Side-chain swaps in a minibinder against a DUF4806 domain-containing protein

The target is a DUF4806 domain-containing protein from Lampyrinae.

Target sequence: MENSRKIESVNNHDALKDLRKMLPLSSTDDINQFEIFLGDDEQKKIFTNFISSIGGRNVKDNIHRCLKSIFSNEAATKCSWLGQRGNFRVCDLSSITVLKGTIVFVEMFINDVHYFADQIQVNYNITLKEFEVIGSEWFRLSKLRLKPDKRNPDSSNVVN

Starting binder sequence: SLSEERKAEIKKEVEELAEDAKANGGVPDYDMLVKLAATVLYLKYQDGVISLDQAKSFLKEFVEELKKQ

The predicted pose of the binder on its target:
């Protein structure tokens, strides 16, 4: 019989399955519900693990893929980094804070280890400021990513 | 540095996450395993369970073990 330590590792698959059902977030109401979900430290850890499995060709691509996995384009069009002009403010959401911490600090660990061990590894460090710029731009440009036929359900039927 | 018991615990956590990723269509290659290990260490560092130096030392050993495989 195991010493009762590590029992919660048996639940990771179910927790990740439940997380995947919630994403991507389709509305500001969904964003608020997800914030409540992330109020639990265990769920934050599951979300962090999910983020780490997404990948990308470089740090900027990785951030974009993560944001796309979390926020639908439709939801993103209702958001801005600082919440200007009546938009939903995202920069201090737990989802964004966890994403930022994961990408900035996890990549820092990896780069430090590879650089020290190999001395020829490419450095992929990203600063908190650079994350803020990339994240802000992704939300600001969301309307350009929303295809005309998806911005208005009736627009896909317009003949011109 | 981390105890051998703590190191074994972290390795088991990484293996469990890699198996879950595999079950969901992922390929637990070198890059994924390093990122998962770094993530487990980062979370323990956030909880105050390990120091930053301990996290970096473990990751270095983990990477070296992976390169031998």
């Amino acid at each position: 019989m195991e010493n009762s330590r590590k029992i919660e590792s048996v639940n990771n698959h179910d927790a990740l399955k439940d997380l995947r059902k919630m994403l991507p977030l389709s509305s500001t109401d969904d964003i608020n519900q997800f914030e409540i979900f992330l109020g639990d430290d265990e769920q934050k850890k599951i979300f962090t693990n999910f983020i780490s499995s997404i990948g990308g060709r470089n740090v900027k691509d990785n951030i974009h893929r993560c944001l796309k996995s979390i926020f639908s384009n439709e939801a993103a069009t209702k958001c801005s980094w600082l919440g200007q002009r009546g938009n939903f403010r995202v920069c201090d959401l737990s989802s964004i804070t966890v994403l930022k911490g994961t990408i900035v600090f996890v990549e820092m660990f990896i780069n430090d280890v590879h650089y020290f061990a190999d001395q020829i590894q490419v450095n992929y460090n990203i600063t908190l400021k650079e994350f803020e710029v990339i994240g802000s731009e992704w939300f600001r440009l969301s309307k350009l990513r929303l295809k005309p036929d998806k911005r208005n359900p009736d627009s896909s039927n317009v003949v011109n | 540095s981390l105890s051998e018991e703590r190191k074994a615990e972290i390795k088991k956590e990484v293996e469990e996450l890699a198996e879950d990723a595999k079950a969901n269509g992922g390929v637990p290659d070198y890059d994924m395993l390093v990122k998962l290990a770094a993530t487990v260490l980062y979370l323990k560092y956030q909880d105050g369970v390990i120091s930053l130096d301990q996290a970096k030392s473990f990751l270095k050993e983990f990477v070296e073990e992976l390169k031998k495989q």

Every structure and outcome described here is a computational prediction, and none has been measured.

1. What happens when the binder takes glutamine in place of Glu5 and isoleucine in place of Val34? The variant ranks lower and has no reliable placement, so the starting sequence remains the working design. Glu5, on helix 1, makes no consistent contact, while Val34, on helix 2, rests against the target's Ile110. An extra carbon may crowd that contact, but this step cannot separate the swaps.

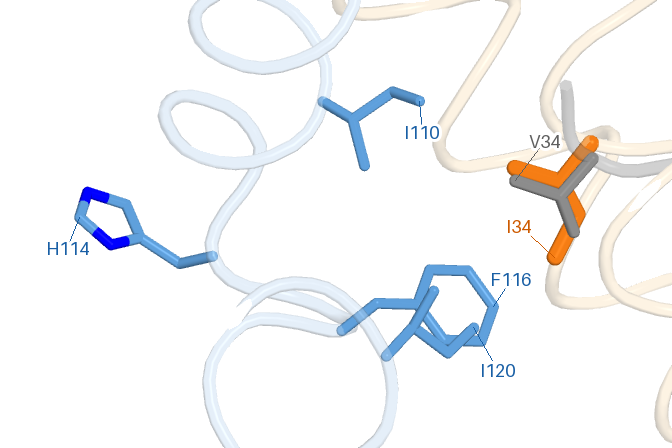
Isoleucine in place of Val34, with target Ile110, His114, Phe116 and Ile120; in the close-ups, old side chains are gray, new ones orange and target residues blue. Each close-up shows one of several predicted models, with close polar atoms joined by dashes; a bond that most other predictions lack is treated as absent in the text.

2. How does the binder fare with isoleucine in place of Leu59, on helix 3? The modelled interface deteriorates, and the leucine stays. It lies against the target's Phe109 and Val113, whereas the variant's position is uncertain. Isoleucine is equally large and similarly hydrophobic but branches nearer the backbone, which suggests that shape matters here.

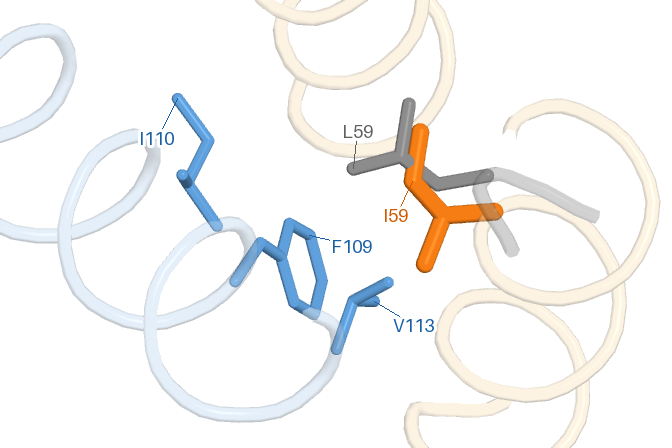
Isoleucine in place of Leu59, with target Phe109, Ile110 and Val113.

3. What comes of methionine in place of both Leu52 and Val63, on helix 3? This variant ranks far higher and becomes the working design. Met52 keeps leucine's contact with the target's Phe109. Val63 only grazes the target's His114, but the longer Met63 settles against both it and Val113. That added coverage plausibly outweighs the lost hydrogen bond from binder Tyr30 to His114, though neither swap is tested alone.

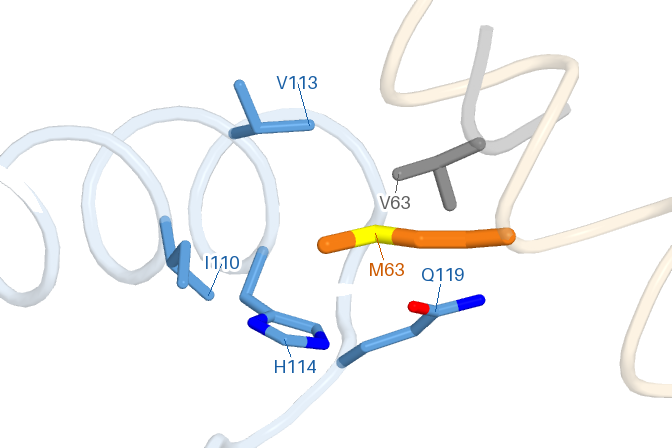
Methionine in place of Val63, with target Ile110, Val113, His114 and Gln119.

4. What is the effect of glutamate in place of Leu41, on helix 2, with asparagine in place of Leu59? The modelled interface deteriorates sharply, and both swaps are dropped. Both leucines touch the target's Phe109, and Leu59 also meets its Ile110 and Val113. The variant cannot be placed reliably, probably because charged and polar groups are costly to bury against this oily surface.

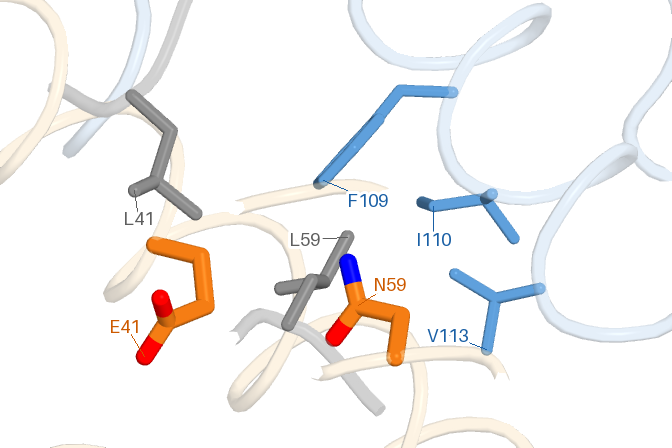
Asparagine in place of Leu59 and glutamate in place of Leu41, with target Phe109, Ile110 and Val113.

5. How about tryptophan in place of Leu41 and glutamate in place of Asp47, both on helix 2? The pair ranks far lower and is set aside. Leu41 sits against the target's Phe109 and Asp47 forms a salt bridge with its Lys45, but the variant has no dependable arrangement. Glutamate keeps the charge, so tryptophan's bulk is the likelier, though unproven, cause.

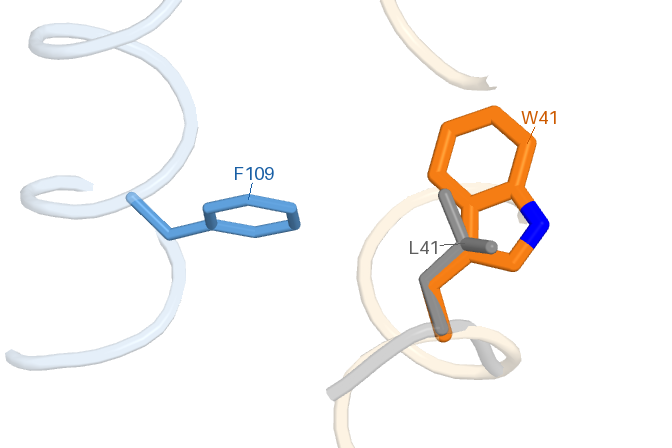
Tryptophan in place of Leu41, with target Phe109, the variant overlaid on the earlier design's pose.

6. What does glutamine in place of Met32, on helix 2, do? The ranking is essentially unchanged, and the working design keeps methionine. Met32 only brushes the target's Ser53, while glutamine's amide hydrogen-bonds to the backbone of target Ser52. Binder Glu16 also picks up contacts with target Asn11 and Asn12. Such polar contacts may merely replace bonds to water, bringing little net gain.

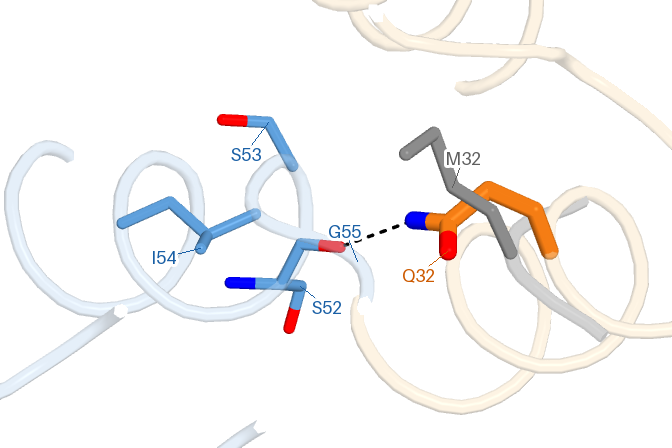
Glutamine in place of Met32, with target Ser52, Ser53, Ile54 and Gly55.

7. Where does arginine in place of Glu9, on helix 1, lead when joined by asparagine in place of Met63? It leads to a much lower ranking, and neither is kept. Arginine would remove a like-charge pairing between Glu9 and the target's Glu8, yet the variant's placement is uncertain. Short, polar asparagine probably cannot cover the target's Val113 and His114 as methionine does, although either swap could be responsible.

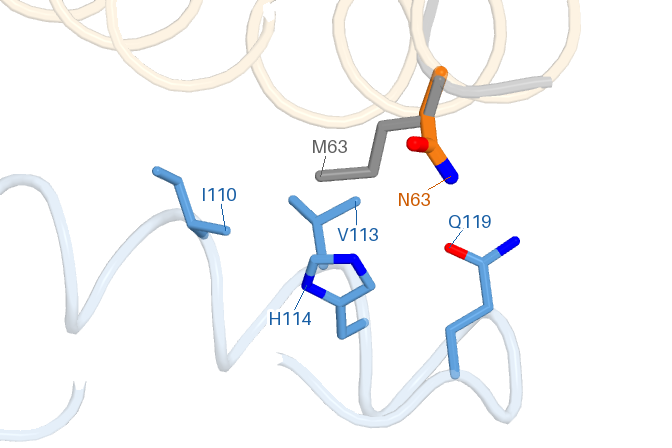
Asparagine in place of Met63, with target Ile110, Val113, His114 and Gln119, the variant overlaid on the earlier design's pose.

8. What follows from tyrosine in place of Ala55 and leucine in place of Lys60, on helix 3? The modelled interface deteriorates greatly, so the working design stands. Ala55 fits against the target's Phe109 and Lys60 skims its Val113, while the variant finds no convincing position. A ring may not fit where a methyl group sits, which would mask whatever leucine contributes.

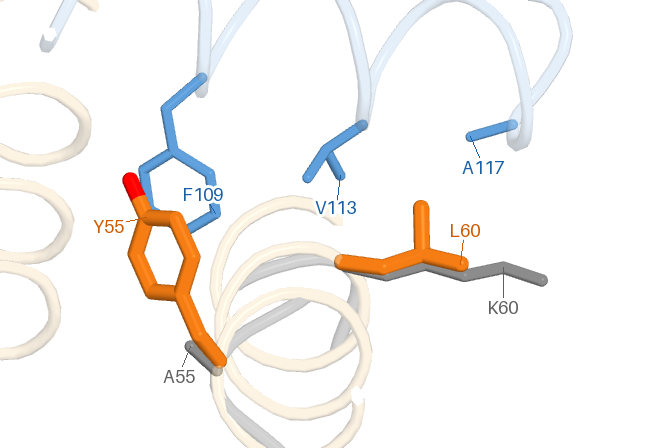
Tyrosine in place of Ala55 and leucine in place of Lys60, with target Phe109, Val113 and Ala117, the variant overlaid on the earlier design's pose.

9. How does helix 1 respond to phenylalanine in place of Glu5 and methionine in place of Leu17? The design ranks far lower, and both are discarded. Position 5 still has no consistent partner, and Met17 touches the target's Asn49 as leucine does. Elsewhere, binder Asp20 loses target Leu16 and its salt bridge to Arg20, and binder Leu36 loses target Ser53. New contacts, from binder Tyr42 to target Gly101 and binder Lys67 to target Asp118, apparently do not compensate. The swapped residues' own contacts leave the drop unexplained.

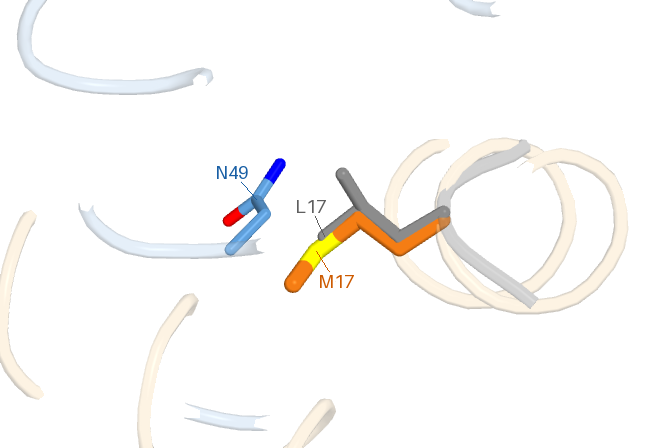
Methionine in place of Leu17, with target Asn49, the old binder overlaid on the new pose.

10. What about tyrosine in place of Leu59? The modelled interface deteriorates severely, and leucine again stays. Its contacts with the target's Phe109, Ile110 and Val113 give way to an uncertain arrangement. Taken with the isoleucine and asparagine variants, this suggests a site that needs both leucine's shape and its hydrophobicity.

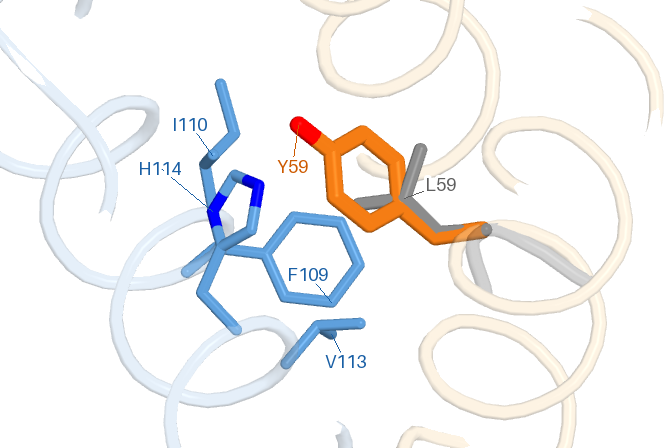
Tyrosine in place of Leu59, with target Phe109, Ile110, Val113 and His114, the variant overlaid on the earlier design's pose.

11. What results from glutamine in place of Glu16, on helix 1, and arginine in place of Met32? The variant ranks much lower and is not kept. Glu16 has no consistent contact in the working design and Met32 scarcely reaches the target's Ser53, so these contacts do not explain why the variant cannot be placed. Both swaps make the binder more positive, which might matter near the target's Arg20.

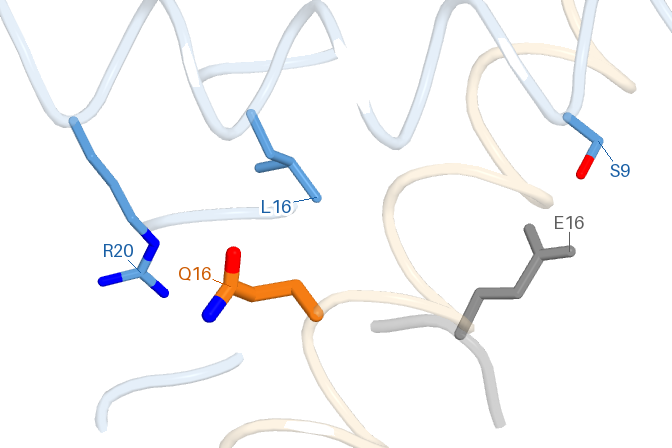
Glutamine in place of Glu16, with target Ser9, Leu16 and Arg20, the variant overlaid on the earlier design's pose.

12. What happens with methionine in place of Tyr42, on helix 2, and isoleucine in place of Lys60? The modelled interface improves, and both enter the working design. Tyr42 only grazes the target's Phe105 and Val106, whereas flexible Met42 nestles against its Phe105 and Phe109. Ile60 turns lysine's glancing contact into close packing with target Val113 and Ala117. Both appear to extend the hydrophobic seal.

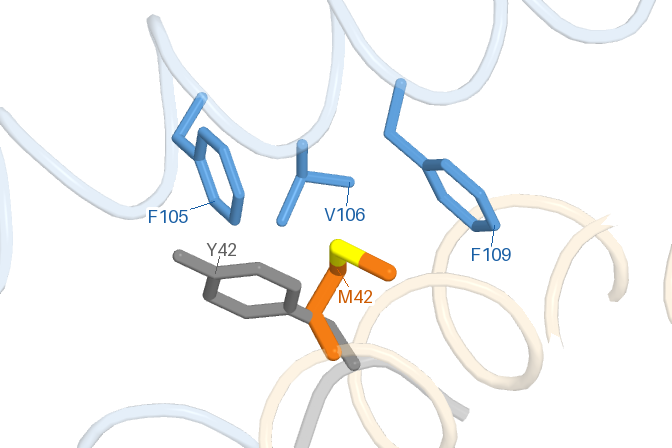
Methionine in place of Tyr42, with target Phe105, Val106 and Phe109.

13. What does tyrosine in place of Met42 do, with Ile60 retained? This reversal ranks lower, so methionine stays. Tyrosine lies against the target's Phe105 and Val106 but gives up Phe109. The single swap shows that Met42 contributes in its own right, perhaps through the way it fits against both phenylalanines.

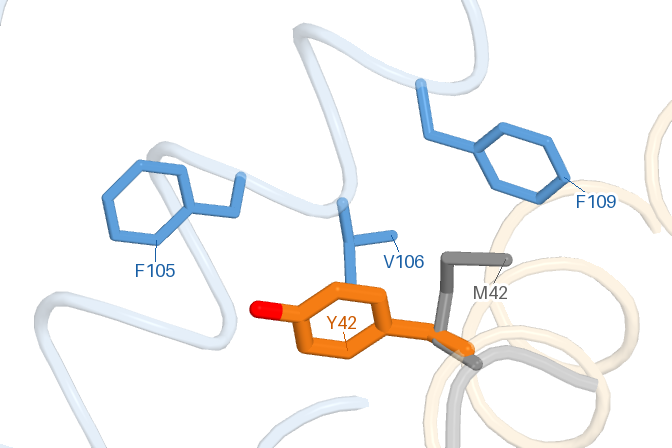
Tyrosine in place of Met42, with target Phe105, Val106 and Phe109.

14. How does valine in place of Ala21, on helix 1, combine with glutamine in place of Met32? The modelled interface deteriorates, and neither is adopted. Val21 presses on the target's Ser53, which alanine only brushes, and Gln32 again bonds to the backbone of target Ser52. Binder Asn24 trades target Arg20 for a hydrogen bond to Ser53, while binder Leu36 loses Ser53 and binder Glu16 loses its bond to target Asn12. Since Gln32 was neutral earlier, valine's bulk may be displacing its neighbours.

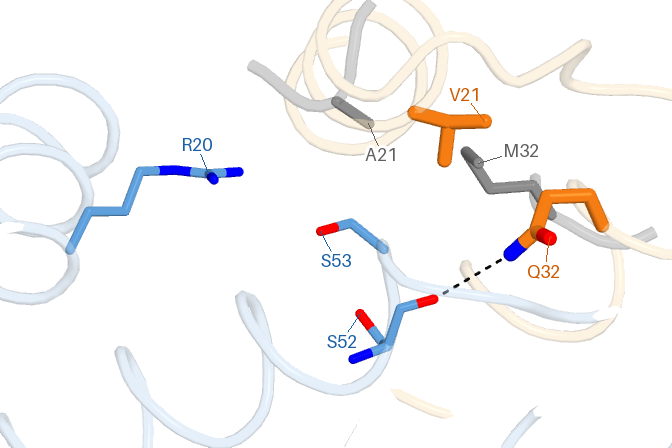
Glutamine in place of Met32 and valine in place of Ala21, with target Arg20, Ser52 and Ser53.

15. What comes of aspartate in place of Glu13, on helix 1, and leucine in place of Ala38, on helix 2? The ranking falls steeply, leaving the working design as it is. Glu13 hardly reaches the target's Asn12, but Ala38 sits snugly against its Phe109 and Ile110. The variant has no reliable placement, plausibly because leucine overfills that space, though aspartate's weaker helix preference could contribute.

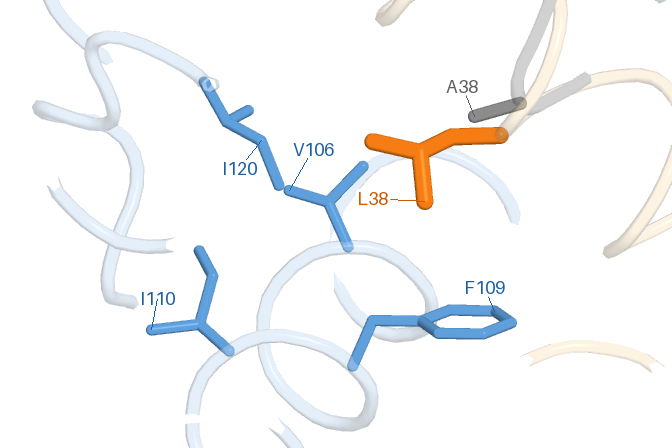
Leucine in place of Ala38, with target Val106, Phe109, Ile110 and Ile120.

16. What is the effect of aspartate in place of Asn24, on helix 1, with isoleucine in place of Met42? The modelled interface deteriorates markedly, and both are dropped. Asn24 rests on the target's Arg20, but aspartate makes no lasting contact despite its complementary charge. Ile42 keeps target Phe109 while trading Phe105 for Val106. Binder Glu16 loses its bond to target Asn12, binder Asp20 its salt bridge to Arg20, and binder Leu36 its packing with target Ser52. Either swap could drive these losses.

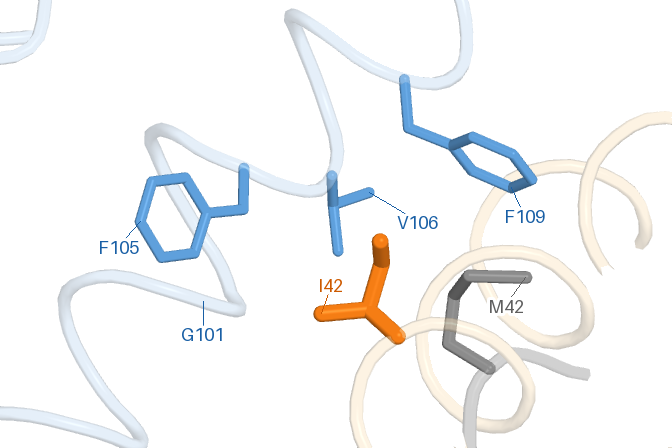
Isoleucine in place of Met42, with target Gly101, Phe105, Val106 and Phe109.

17. What does isoleucine in place of Leu17 do? The design ranks higher, and the swap is carried forward. Ile17 keeps leucine's contacts with the target's Asn12 and Asn49 and adds its Leu16. Binder Glu16 gains a hydrogen bond to the backbone of target Asn12, and binder Asp20 now touches target His13. Branching near the backbone seems to seat helix 1 more closely.

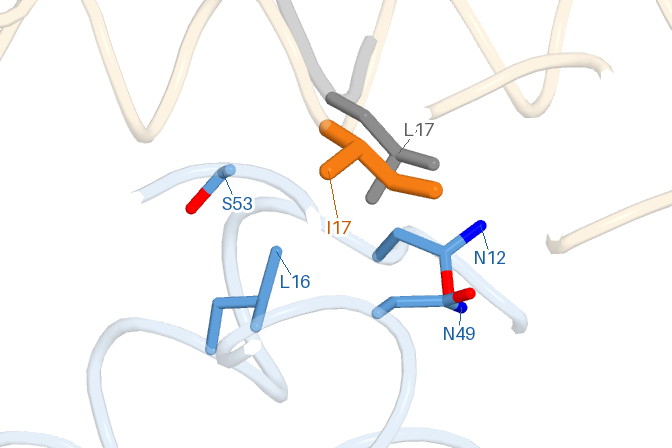
Isoleucine in place of Leu17, with target Asn12, Leu16, Asn49 and Ser53.

This last design is the best overall, ranking far above the start with a confidently predicted interface. It carries Ile17, Met42, Met52, Ile60 and Met63.

Final binder sequence: SLSEERKAEIKKEVEEIAEDAKANGGVPDYDMLVKLAATVLMLKYQDGVISMDQAKSFLIEFMEELKKQ

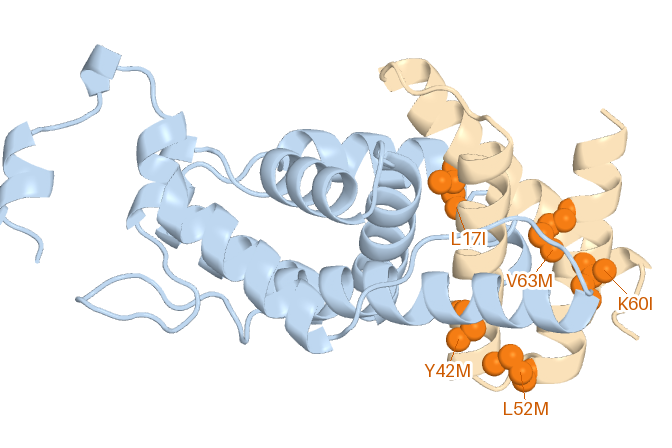
The whole final complex, with the target pale blue, the binder pale orange and side chains that differ from the start as orange spheres.

The predictions favor a close hydrophobic fit around the target's Phe109, Ile110 and Val113, extending to His114, Phe116 and Ala117. On the binder, this means leucine at 59, methionine at 42 and, judging from paired swaps, small alanines at 38 and 55, valine at 34, leucine at 41, methionine at 52 and 63, and isoleucine at 60.

Beside that patch, the favored design uses Ile17 against the target's Asn12, Leu16 and Asn49, and Leu36, Thr39 and Leu43 along the helix bearing target Thr48 and Ser52. Binder Glu16 hydrogen-bonds to target Asn12, and binder Asp20, Lys35 and Asp47 form salt bridges with target Arg20, Glu107 and Lys45, respectively.

The predictions argue against polar groups or large rings in the hydrophobic patch, against enlarging its alanines, and against changes that pull binder Asp20 from target Arg20. An extra hydrogen bond need not raise the ranking, and even near-identical side chains differ by site: isoleucine is favored over leucine at 17, but leucine over isoleucine at 59.